# Recognition of a Streptomyces DUF2958 protein by a nanobody

The DUF2958 domain-containing protein from Streptomyces posed a familiar chemical problem: nonpolar side chains lay among charged ones. Covering a nonpolar group releases water favorably, whereas covering a charged group is costly unless a partner replaces the water it loses. A binder had to meet both demands with one shape.

The target sequence, possibly one domain of the protein: MTTRPTVGGSRFPETNREIRGHDFYPPEGILSQIPPLYATEDVPLLDTEVHLHYFAGGMDWYVAELDPESGLAFGWACITDGEWGYFTLPEIEELRIQGLFVIERDLSFGKKRAGDIIRIASTVAPRK

The starting nanobody: EVQLVESGGGLVQAGGSLRLSCVASGIIVSRHPLAWYRQPPGNERDWVATIVDEKEFYADSVKGRFTVSRDNAKNTLYLQMNSLEPEDTATYYCWDYRNKIWGQGTLVTVSS

All structures and outcomes here were computed, and no binding was tested experimentally. Residues are numbered sequentially along each chain, not by an antibody convention. Every mutation was made in the nanobody, and each mutant was compared with its parent, the best design up to that point.

## The CDR3 and CDR1 loops

Y97Q replaced an aromatic residue of CDR3 with a flexible amide. The starting design could not be placed reliably on the target, so Y97 had no assignable partners. With Y97Q in place, predicted binding fell. The mutant's placement was also uncertain, leaving no structural explanation.

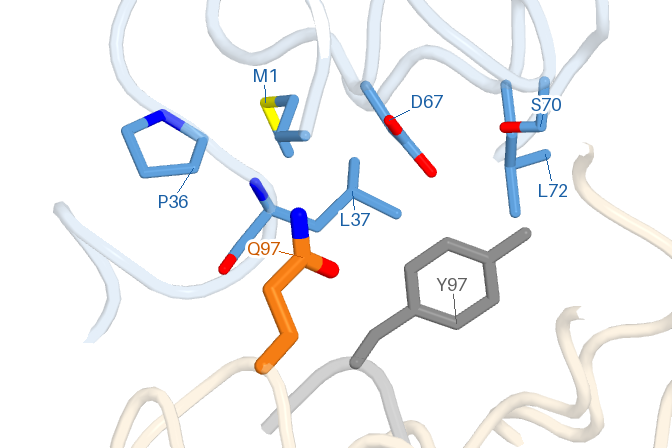
Y97Q near target L37, D67 and S70, with the old side chain in gray, the new one in orange and target residues in blue. Here and below, any dashes link polar atoms that lie close in one sampled model; the description keeps to bonds found in a majority of the models.

R98F exchanged the neighboring positive charge, also without known partners, for a nonpolar ring. For this mutant, the predicted affinity declined. No dependable binding mode emerged to show why.

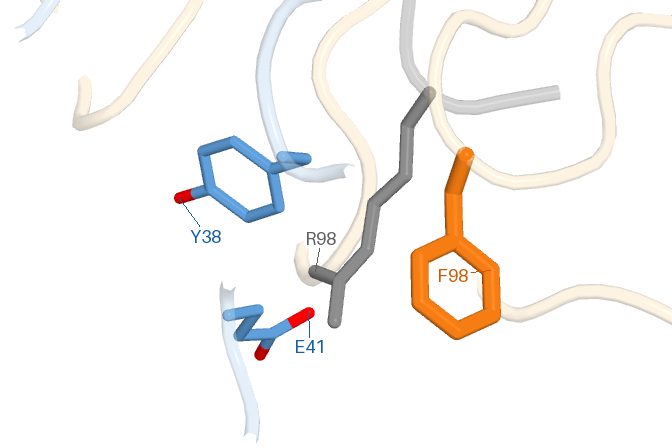
R98F with target Y38 and E41.

P33Y put a large aromatic side chain in place of a CDR1 proline whose contacts were likewise undefined. The prediction counted it a loss for binding. The complex remained unresolved, and the cause with it.

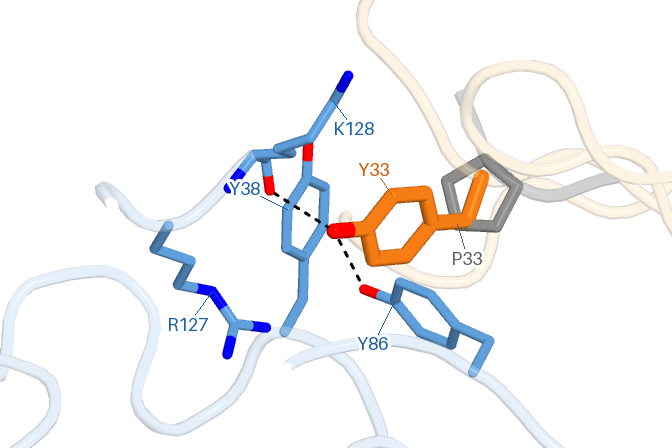
P33Y with target Y38, Y86, R127 and K128.

Y97D substituted a short acid for the still unplaced tyrosine. With D97, modelled binding weakened. Again no trustworthy contacts were available to interpret.

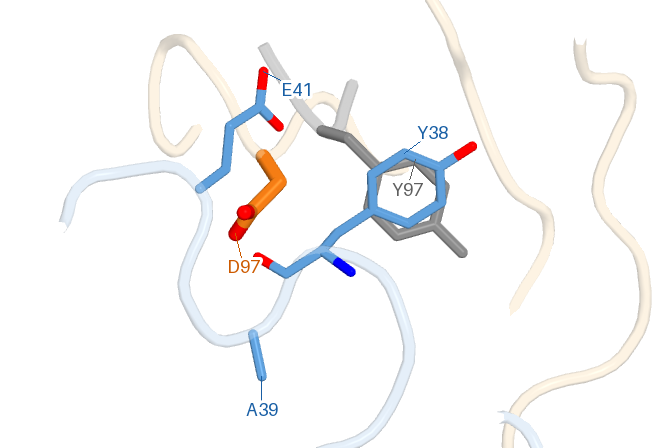
Y97D near target Y38, A39 and E41, with the old binder laid onto the new pose.

R31E reversed a charge in CDR1, where the arginine had no established contact. The predicted affinity improved, and the mutant became the parent. The nanobody now took a definite position, although E31 only grazed target Y38. So light a touch did not explain the gain; removing the long, positive arginine may have mattered more.

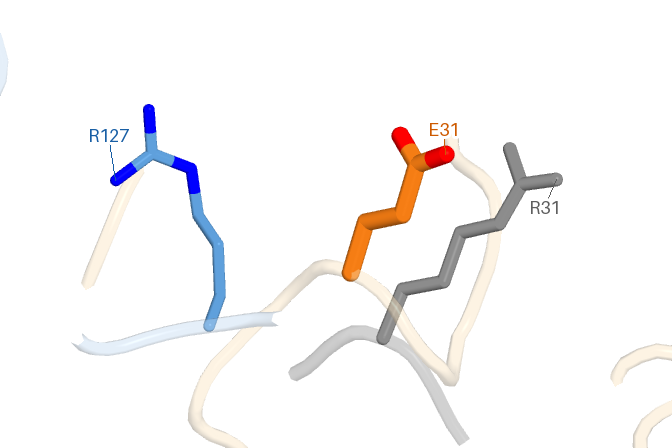
R31E with target R127.

Y97F removed the hydroxyl from a tyrosine that, in this parent, rested against target L37. The model judged it a setback for binding. The mutant could no longer be placed reliably, suggesting that the ring alone was insufficient.

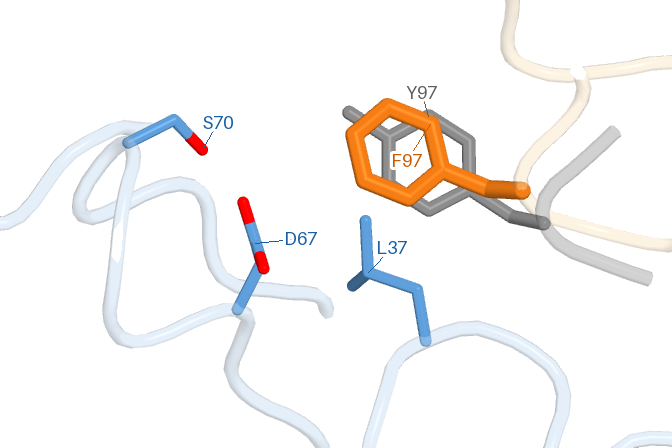
Y97F with target L37, D67 and S70.

Y97T replaced the same L37 contact residue with a short, branched alcohol. With T97, predicted binding fell. The orientation again became uncertain. A hydroxyl so near the backbone probably could not stand in for one held out on a ring.

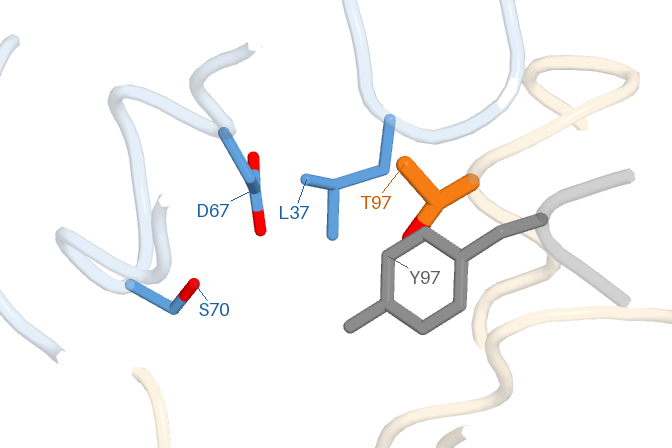
Y97T with target L37, D67 and S70.

P33A opened up the CDR1 position where proline lay against target Y38. The computed affinity improved greatly, and this mutant became the parent. A33 kept the packing and added a backbone hydrogen bond to Y38, while binder Y97 also gained contact with that tyrosine. Alanine has the backbone NH that proline lacks, and its small side chain plausibly allowed a closer approach.

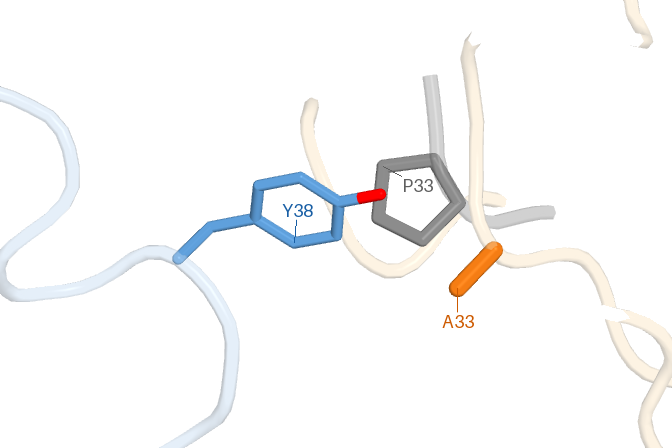
P33A with target Y38.

## CDR2 and the target's strands

F57V shortened a CDR2 side chain that touched target L72 and T88. The prediction made it a gain for binding, and it was carried forward. V57 retained only T88, but nearby binder K55 gave up a hydrogen bond to the backbone of target Y86 and gained packing against F87 and a salt bridge with E91. Removing the ring apparently let the lysine find a better position.

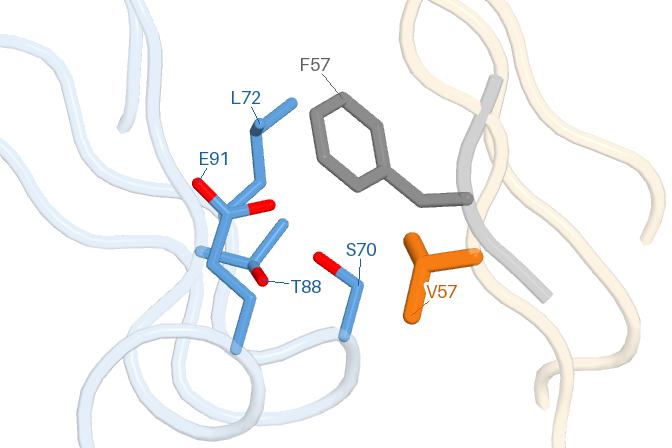
F57V with target S70, L72, T88 and E91.

## The surface around target Y38

A33I enlarged the alanine that touched Y38 and made a backbone hydrogen bond to it. With I33, predicted binding fell sharply. The isoleucine kept both interactions and also reached target L37 and Y86. Elsewhere, however, binder Y37 lost its packing against target E69, and binder R98 its packing against target E41. The added bulk seemed to prop the two surfaces apart.

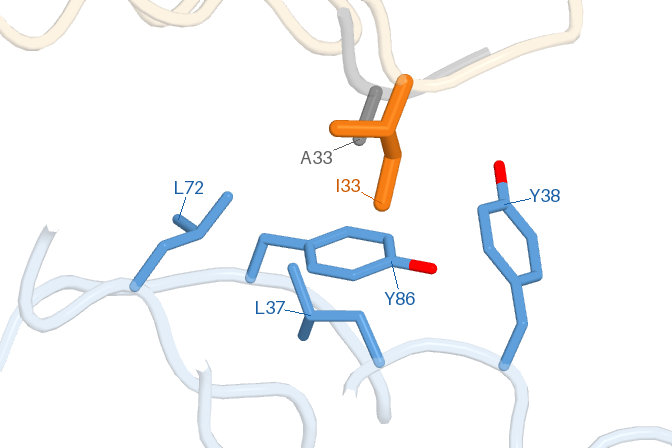
A33I with target L37, Y38, L72 and Y86.

Y97H altered a tyrosine that by now contacted target L37, Y38 and D67 and hydrogen-bonded to D67. The expected affinity declined steeply. Histidine touched the same residues but lost the hydrogen bond. Its shorter reach probably left the carboxylate covered without a good partner.

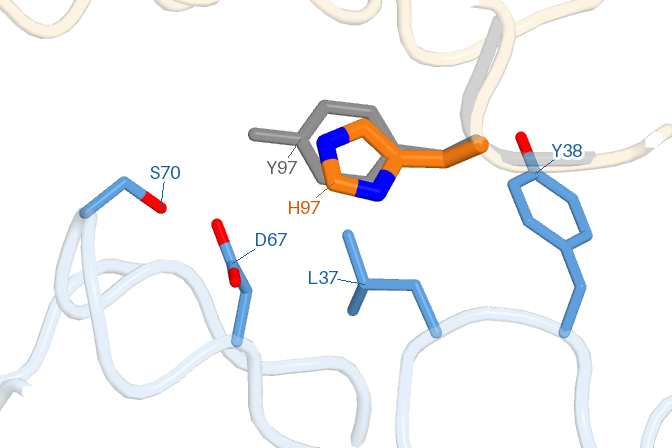
Y97H with target L37, Y38, D67 and S70.

## Other positions in CDR3 and CDR2

N99S shortened a CDR3 residue that had no persistent contact with the target. The model rated it neutral for binding, and the parent was kept. Serine made no lasting contact either, consistent with a position outside the interface.

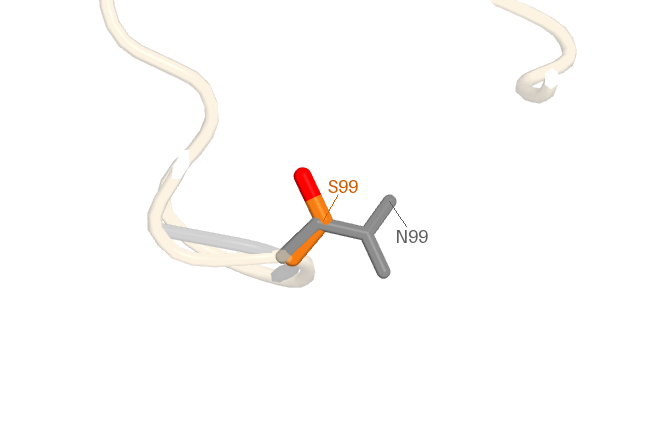
N99S, with no target residue close enough to be drawn.

E56T removed a negative charge from a CDR2 position that also lacked a steady partner. With T56, predicted binding stayed about level, and the mutation was not adopted. Threonine did not engage the target, so the charge presumably had contributed little.

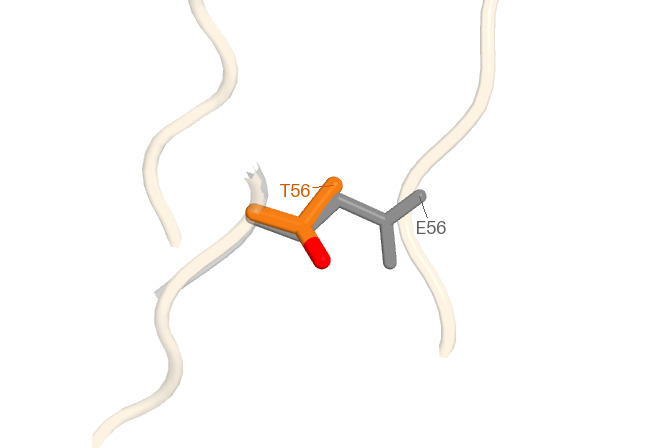
E56T, with no target residue close enough to be drawn.

## Loop residues facing target Y38 and E41

A33W placed the largest side chain where alanine met Y38 through packing and a backbone hydrogen bond. The predicted affinity dropped severely. No credible arrangement of the complex remained, most likely because the indole could not fit.

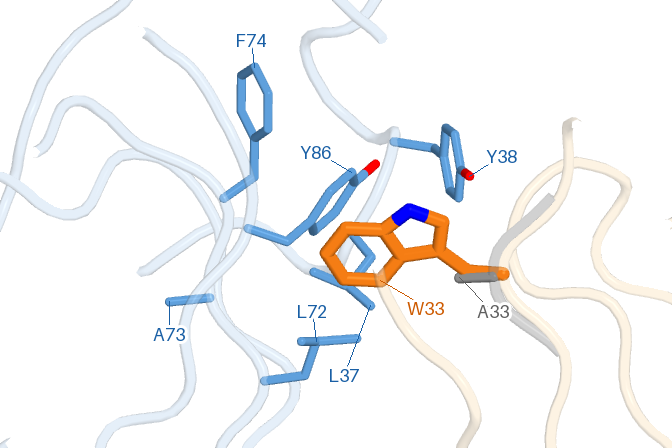
A33W laid onto the parent's pose, near target L37, Y38, L72, F74 and Y86.

R98S truncated an arginine that lay against target Y38 and E41 and formed a salt bridge with E41. The prediction marked it as a large loss for binding. Serine still touched Y38 but had no interaction with E41, which pointed to the arginine's length and charge as its useful features.

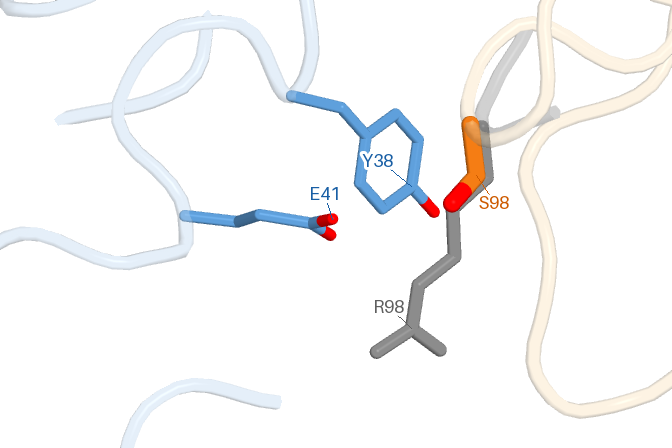
R98S with target Y38 and E41.

A33F introduced a phenyl ring at the alanine that nestled against Y38 and hydrogen-bonded to it. With F33, modelled binding fell heavily. As with tryptophan, the nanobody lost its defined position, again suggesting too little room.

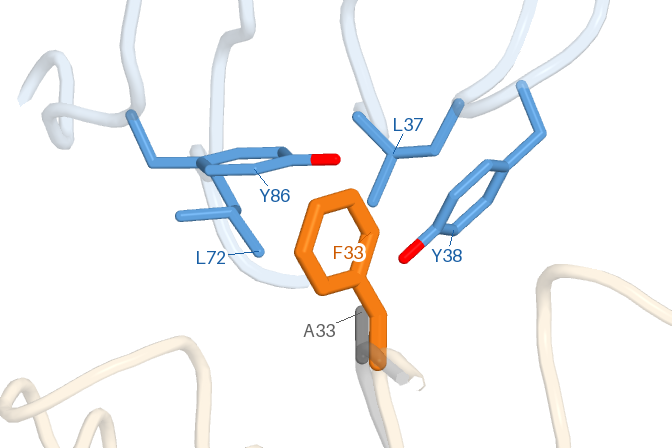
A33F laid onto the parent's pose, near target L37, Y38, L72 and Y86.

E31D shortened the acid that brushed target Y38. The predicted affinity held steady, and E31 was retained. Aspartate made the same marginal contact, so precise reach appeared unimportant here.

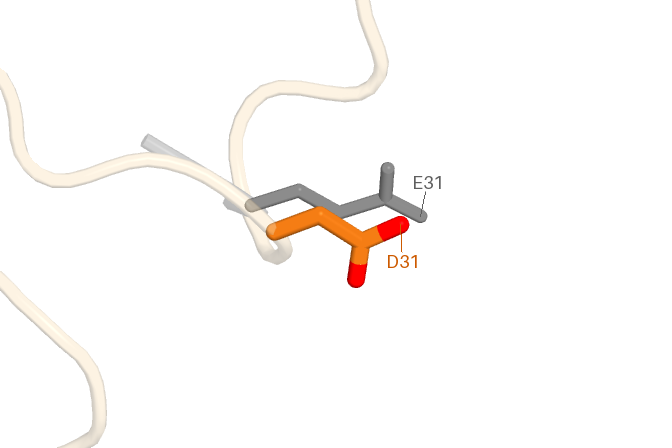
E31D, with no target residue close enough to be drawn.

## Contacts with target T88 and E41

V57Y returned an aromatic ring to the position where valine touched target T88. The model counted it against binding. Tyrosine contacted both L72 and T88, as phenylalanine had, while binder K55 lost its packing against target F87. With either ring, touching L72 seemed to come at the expense of the lysine's fit.

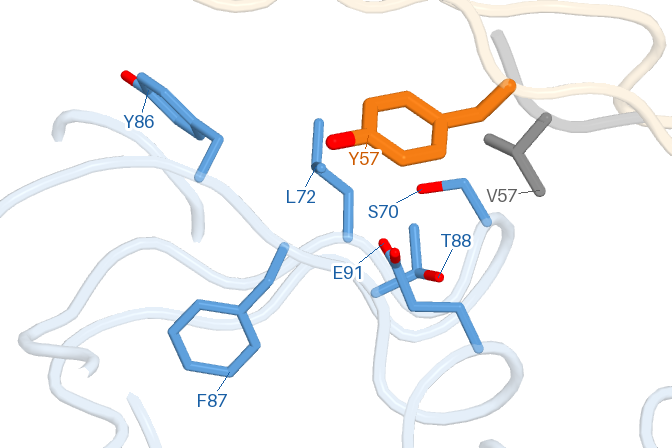
V57Y with target L72, Y86, F87, T88 and E91.

R98E reversed the charge of the arginine that contacted target Y38 and formed the salt bridge with E41. With E98, predicted binding fell drastically. The complex could no longer be modelled with confidence. Repulsion from E41 was a likely cause, on top of the loss of ion pairing already seen with serine.

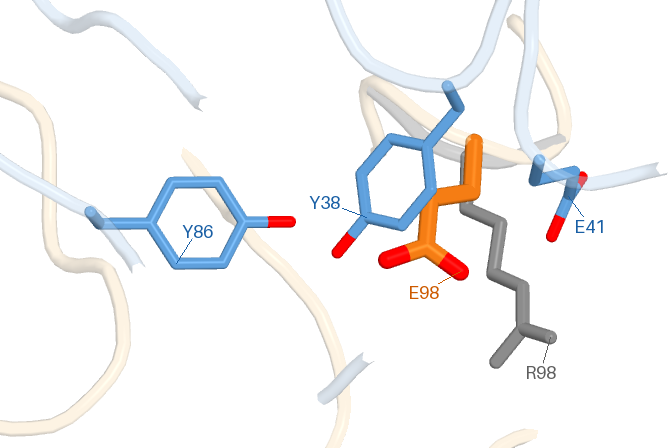
R98E laid onto the parent's pose, near target Y38, E41 and Y86.

## What the target asked of a binder

The best design carried R31E, P33A and F57V. It was predicted to bind far better than the start, with a confidently modelled interface.

Its sequence: EVQLVESGGGLVQAGGSLRLSCVASGIIVSEHALAWYRQPPGNERDWVATIVDEKEVYADSVKGRFTVSRDNAKNTLYLQMNSLEPEDTATYYCWDYRNKIWGQGTLVTVSS

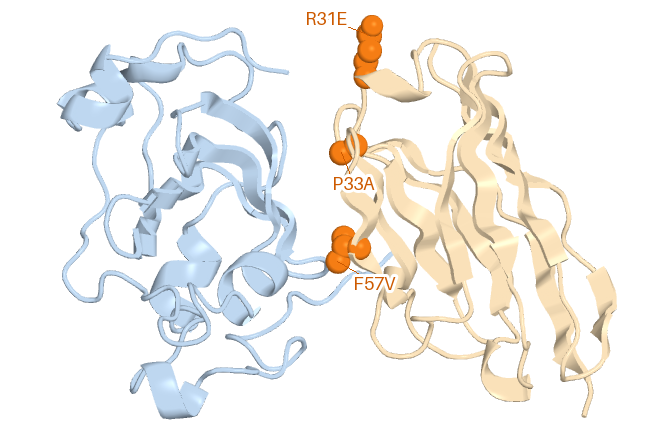
The final complex, with the target in pale blue, the binder in pale orange and the side chains that differ from the start as orange spheres.

The predictions favored a close fit around target Y38, shared by binder positions 33, 97 and 98. Position 33 was best served by alanine, small and able to make a backbone hydrogen bond. Position 97 called for tyrosine, whose ring met target L37 and Y38 and whose hydroxyl could reach D67; no replacement tried matched it. Position 98 called for arginine, long and positive, opposite target E41.

Along the target's strands, the predictions favored a compact valine at binder position 57 against T88, with binder K55 lying along Y86 and F87 and pairing with E91. Binder V52 covered target L72 and Y86. From the framework, Y37 hydrogen-bonded to target E69, and W47 lay against R11, E69 and S70. K55, V52, Y37 and W47 were never mutated, so their importance rested on modelled contacts alone. At the margin, either acid suited position 31, and positions 56 and 99 tolerated the small polar residues tried.

The features to avoid, by these predictions, were proline or bulk at 33, an aromatic ring at 57, arginine at 31, and any change that deprived target D67 or E41 of its partner. A larger side chain that touched more of the target was no advantage when other binder residues lost their fit.